# Substitutions in a nanobody designed against a Sel1 repeat protein

The target is a Sel1 repeat protein from Pseudomonadota: MEAGRFEEAMEVFRPLARSGNADAEELIGVLYALGLGVERDPERAFDWYLRSSMKGHPGAQSGLGWYYETGLGLPAPDPVRAYLWYALSAIGGDEDALDSLEHITPRLSAEERARAEVLVDDYRVWMYPFR

The starting nanobody, numbered sequentially rather than by an antibody scheme: EVQLVESGGGVVQPGGSLRLSCAASGFPLSLNYLYWYRQAAGIERELIAAIIGISRTIYVDSVKGRFTISRDNSENTMYLQMNSLRAEDTGLYYCATDKDMASKVGDLYWGQGTLVTVSS

Every structure here, and every gain, loss or tie, is a computed estimate rather than a measurement.

1. Y33->A, in the binder's CDR1, ranks far worse than the starting design, which serves as the reference. The tyrosine lies against target A33, L34 and W66 and hydrogen-bonds to target Y67. Alanine has neither ring nor hydroxyl, and the variant has no reliable bound model, perhaps because a methyl group leaves too much of this hydrophobic patch uncovered.

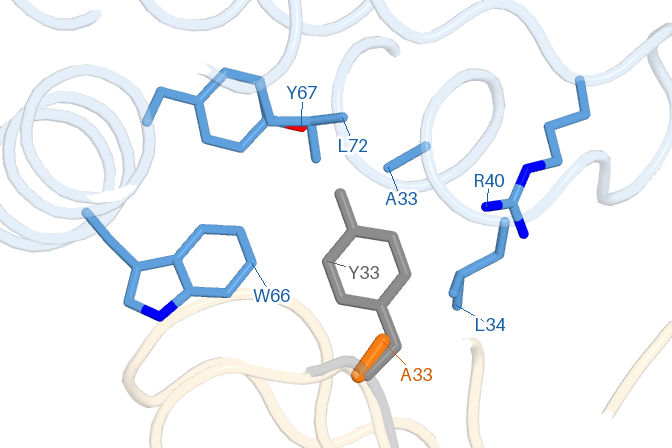
Y33->A laid onto the reference pose, with the old side chain gray, the new one orange, and target residues including L34, W66 and Y67 blue. Throughout, dashed lines are the polar contacts of just the one model drawn; only those that persist from model to model count as bonds in the text.

2. With Y59->W in CDR2, computed binding goes down. Both residues make the same backbone-to-backbone hydrogen bond with target M1, so the contacts do not explain the cost of the larger ring.

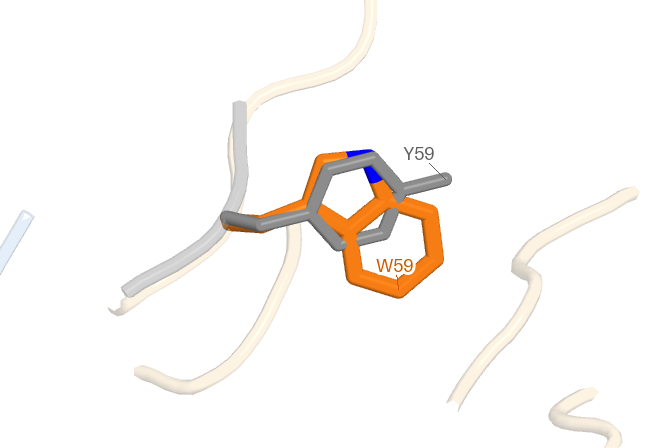
Y59->W, with no target residue near enough to draw.

3. I54->M + K104->S is predicted to diminish binding greatly. In the reference, I54 of CDR2 nestles among target S62, W66, Y86, D96, A97 and S100, while K104 of CDR3 forms a salt bridge with target D41. The variant cannot be placed with confidence. Either the loss of isoleucine's branched shape or the loss of lysine's charge could be responsible.

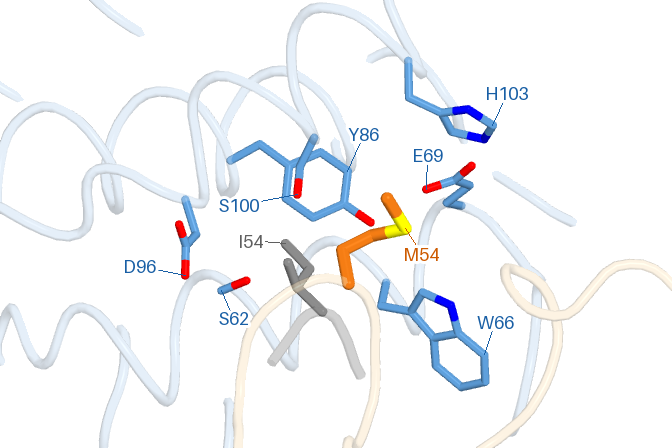
I54->M among target residues including S62, W66, Y86 and D96.

4. S103->G, in CDR3, is far inferior by the score. The serine hydrogen-bonds to target R40 through its backbone, which glycine could also do in principle, yet no dependable pose emerges. Glycine's extra flexibility may unsettle the loop shape that presents this backbone.

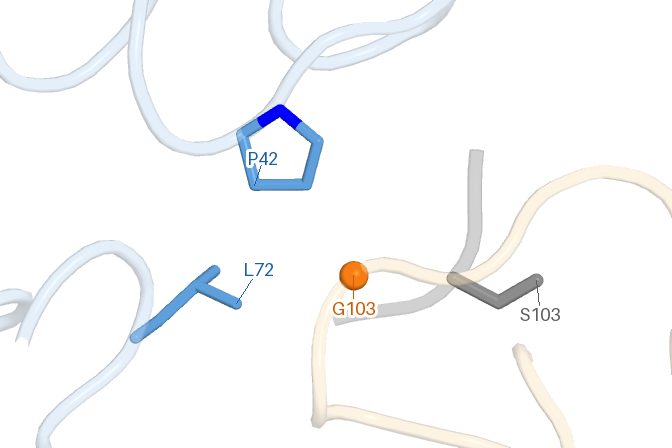
S103->G laid onto the reference pose, beside target P42 and L72.

5. Computed binding goes down sharply for S55->I + M101->F. In CDR2, S55 hydrogen-bonds to target D96, which an isoleucine side chain cannot do. In CDR3, the pliable M101 rests on target W66 and L72, where a rigid ring might fit poorly. The variant's binding mode is uncertain, and the two effects cannot be separated.

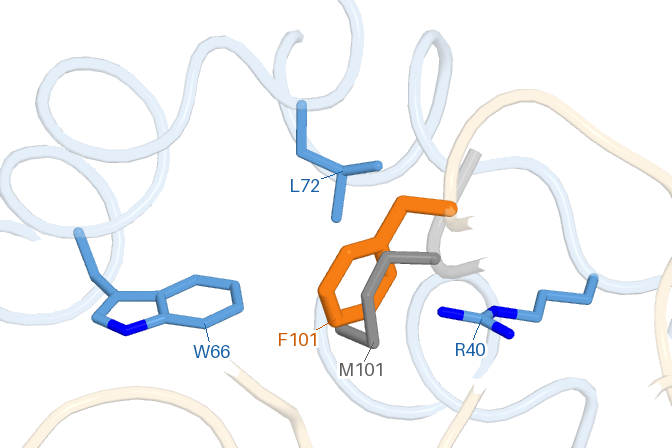
M101->F with target R40, W66 and L72.

6. The CDR1 pair L31->N + Y33->I ranks far worse. Binder position 31 only grazes the target before and after. Binder I33 still meets target L34 and W66, but gives up target A33 and the hydrogen bond to Y67. Binder I54 also loses its packing with target S62, Y86 and D96, and new contacts from binder I52, S55 and D100 apparently do not compensate.

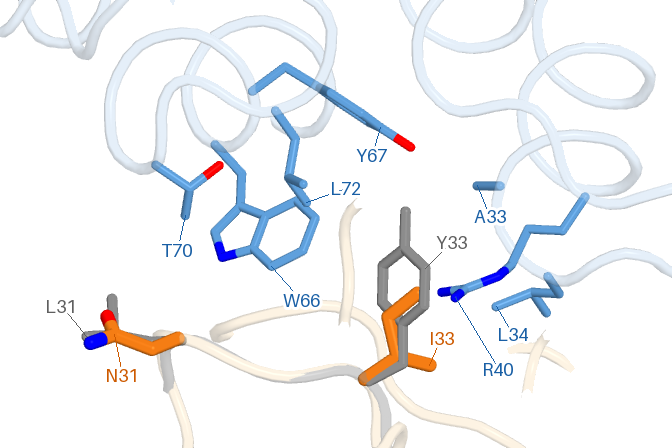
L31->N + Y33->I with target residues including L34, W66, Y67 and T70.

7. Y33->I alone is also far inferior by the score. The isoleucine again keeps target L34 and W66 without the bond to Y67, and binder I54 again loses target S62, Y86 and D96. The substitution at 31 is therefore not needed for the drop. In this background, removing the ring seems to disturb the seating of neighbouring CDR2.

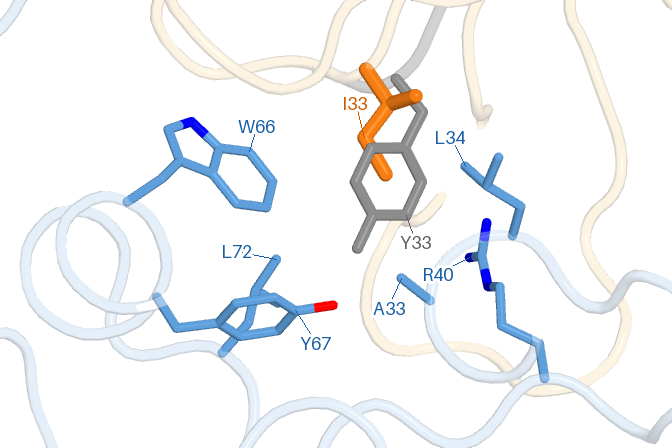
Y33->I with target residues including A33, L34, W66 and Y67.

8. For I54->R + M101->D, computed binding goes down steeply. Both original side chains are hydrophobic and lean on target W66, and both replacements are charged. Burying a charge means stripping away its water, a plausible penalty at either site, but there is no trustworthy pose to check. The starting design remains the reference.

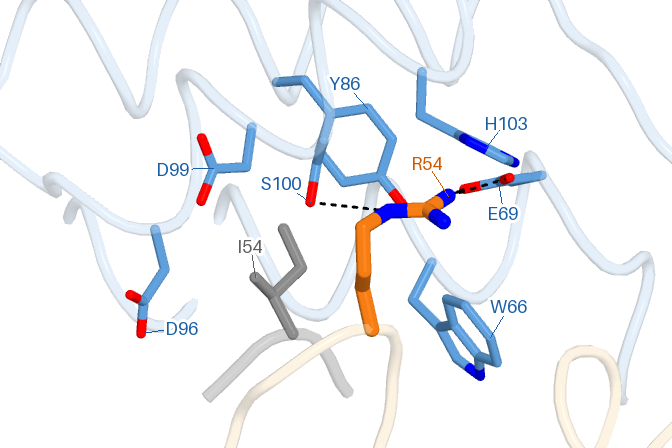
I54->R with target residues including W66, Y86, D96 and D99.

9. G106->Q, in CDR3, is predicted to boost binding and becomes the reference. Glycine only brushes target R40, and glutamine only brushes target L34 and R40, so direct contact explains little. Elsewhere, binder Y33 gains packing with target L72, and binder D100 gains a backbone hydrogen bond to target R40. Replacing a flexible glycine may help the loop settle.

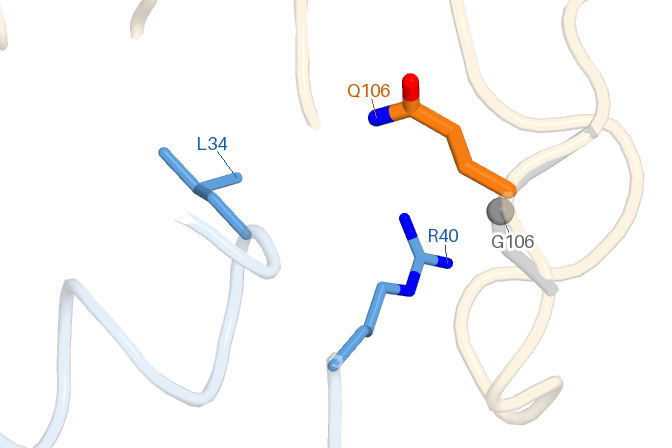
G106->Q beside target L34 and R40.

10. Y35->W + S103->T ranks far worse than the new reference. Y35 of CDR1 sits against target L34, and binder S103 offers its backbone to target R40. The variant yields no convincing complex. Tryptophan may crowd its site, or branched threonine may distort CDR3, and this round cannot tell which.

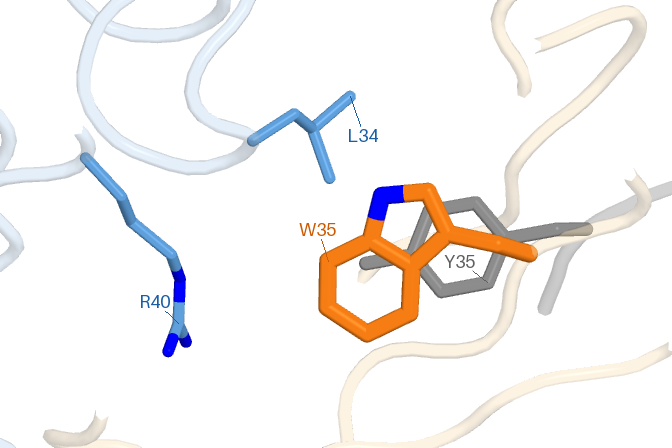
Y35->W beside target L34 and R40.

11. Y33->I, now made alongside Q106, is superior by the score and is carried forward. Of the tyrosine's target partners, isoleucine keeps only L34, and binder I52 loses target V30. In exchange, binder L31 settles onto target E69 and T70, and binder Y35 hydrogen-bonds to target R40. Binder I54 also retains the contacts it lost in round 7. Only position 106 distinguishes the two variants, which shows how a substitution's predicted effect can reverse with its background.

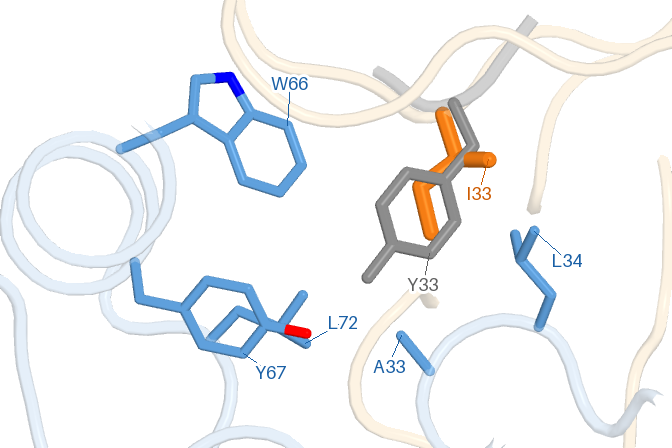
Y33->I with target A33, L34, W66, Y67 and L72.

12. S55->D + S103->D is predicted to diminish binding severely. The serines hydrogen-bond to target D96 and R40, respectively, and the variant has no reliable placement. Aspartate at 55 would probably be repelled by target D96, though the change in CDR3 may contribute too.

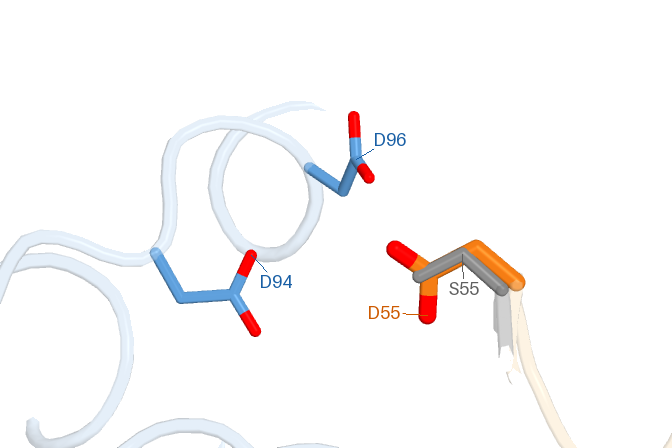
S55->D near target D94 and D96.

13. I54->P leaves computed binding about level, and isoleucine stays. Proline holds on to target S62 and W66 but no longer reaches Y86, D96 or A97. In this reference, a compact nonpolar residue against target S62 and W66 may supply most of what the position needs.

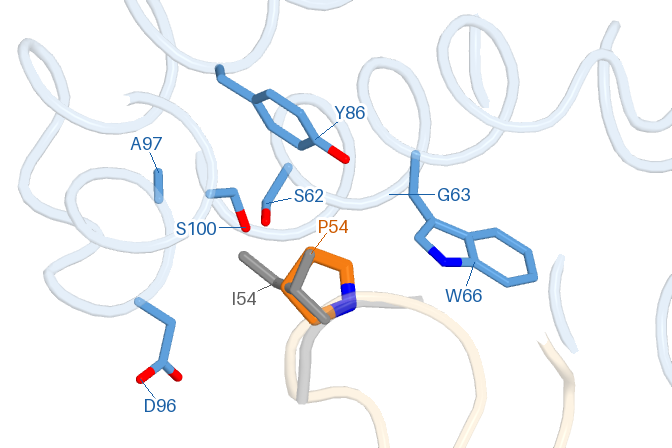
I54->P among target residues including S62, W66, Y86, D96 and A97.

14. With A102->N + Q106->I in CDR3, computed binding goes up, and both substitutions join the reference. Alanine merely skims target P42 and L72, whereas asparagine lies against L72 and hydrogen-bonds to the backbone of target G71 and G73. An amide is a natural partner for such exposed loop backbone. Binder position 106, by now packed against target R40, keeps that contact as isoleucine, while binder D100 loses its bond to that arginine. The new hydrogen bonds are a plausible source of the gain, but neither substitution is tested alone.

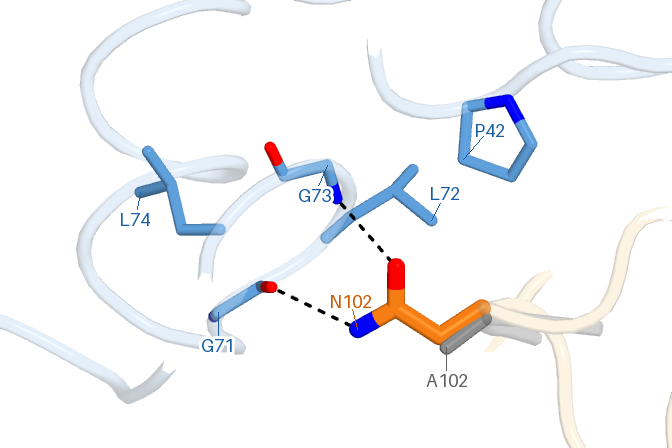
A102->N with target P42, G71, L72, G73 and L74.

15. I106->L ranks about the same and is not kept. Leucine makes lighter contact with target R40, and binder E46 comes near the like-charged target E2. Neither shift shows up as a clear penalty, suggesting some freedom in side-chain shape at 106.

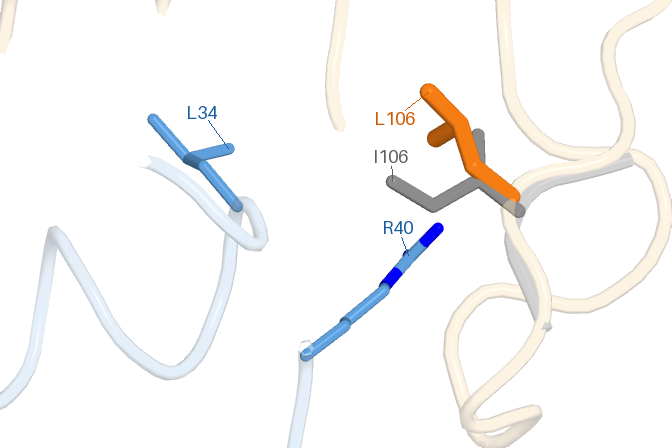
I106->L beside target L34 and R40.

16. Y59->F is roughly equal by the score, so tyrosine remains. Either ring only glances off target F6. Binder A50 gains packing with target L34 and binder V105 gains a backbone hydrogen bond to target R40, without evident benefit. The hydroxyl seems dispensable, although the bulkier tryptophan fared worse in round 2.

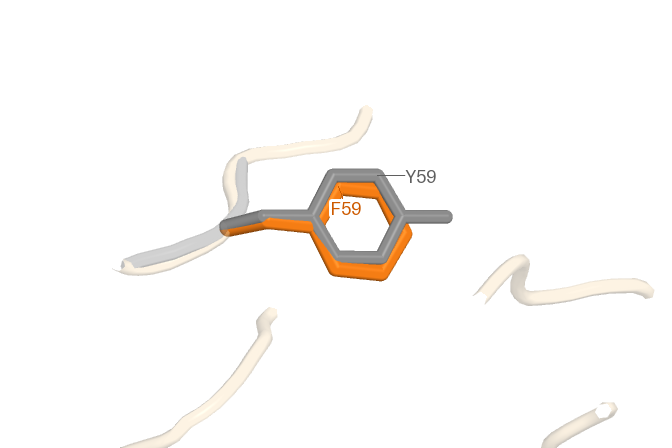
Y59->F, with no target residue close enough to show.

17. I33->W + R56->M ranks far worse, leaving the reference unchanged. Binder I33 contacts target L34, while R56 of CDR2 lies along target V30 and forms a salt bridge with target E26. Methionine cannot make that bridge, and tryptophan may overfill a site that accommodates tyrosine or isoleucine. Without a credible pose or separate tests, both explanations remain open.

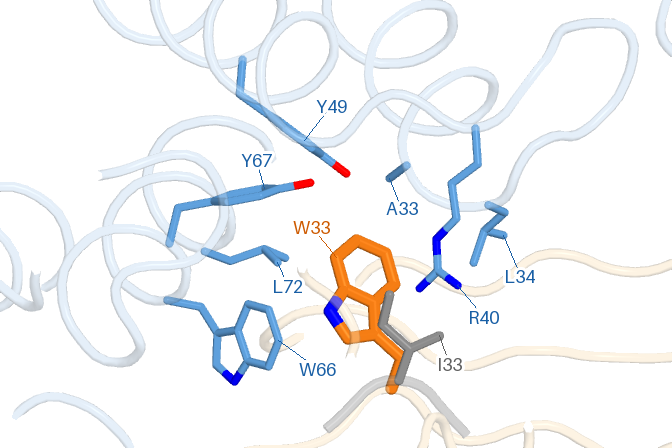
I33->W with target residues including L34, Y49, W66 and Y67.

The best design is the reference from round 14. It differs from the start by Y33->I + A102->N + G106->I, ranks far better than the start, and has a confidently predicted interface.

Its sequence is: EVQLVESGGGVVQPGGSLRLSCAASGFPLSLNILYWYRQAAGIERELIAAIIGISRTIYVDSVKGRFTISRDNSENTMYLQMNSLRAEDTGLYYCATDKDMNSKVIDLYWGQGTLVTVSS

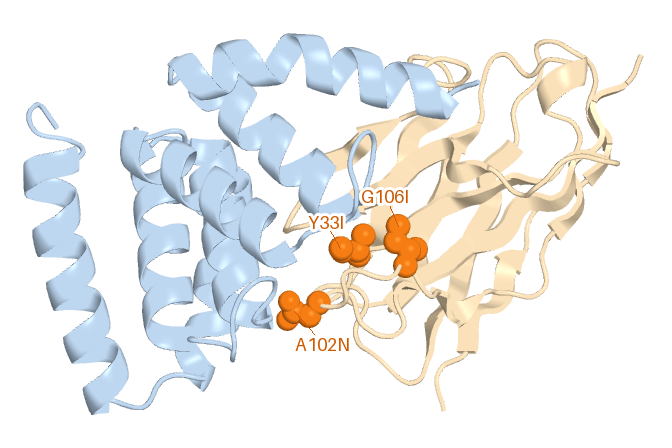
The final complex, with the target pale blue, the binder pale orange, and the side chains that differ from the start as orange spheres.

The predictions favor a binder that covers the target's hydrophobic surface around V30, L34, W66 and L72 with mostly nonpolar side chains of moderate size. Binder I33, Y35 and I58 meet target L34, while binder I52, I54 and M101 meet target W66. Proline can stand in at 54, and isoleucine at 33 is favored only after G106 is replaced.

Around that core, the models favor complementary polar groups. Binder R56, D61 and D98 form salt bridges with target E26, R5 and R40, respectively, and binder S55 hydrogen-bonds to target D96, though none is tested alone. In CDR3, the preferred design has an amide at 102 facing the target's G71 and G73 backbone, serine at 103, and isoleucine or leucine at 106, near target R40.

The predictions disfavor alanine at binder position 33, tryptophan at 59 and glycine at 103 or 106. Paired substitutions also argue, less firmly, against charges at 54 and 101, an acid facing target D96, tryptophan at 33 or 35, and removing the positive charge at 56.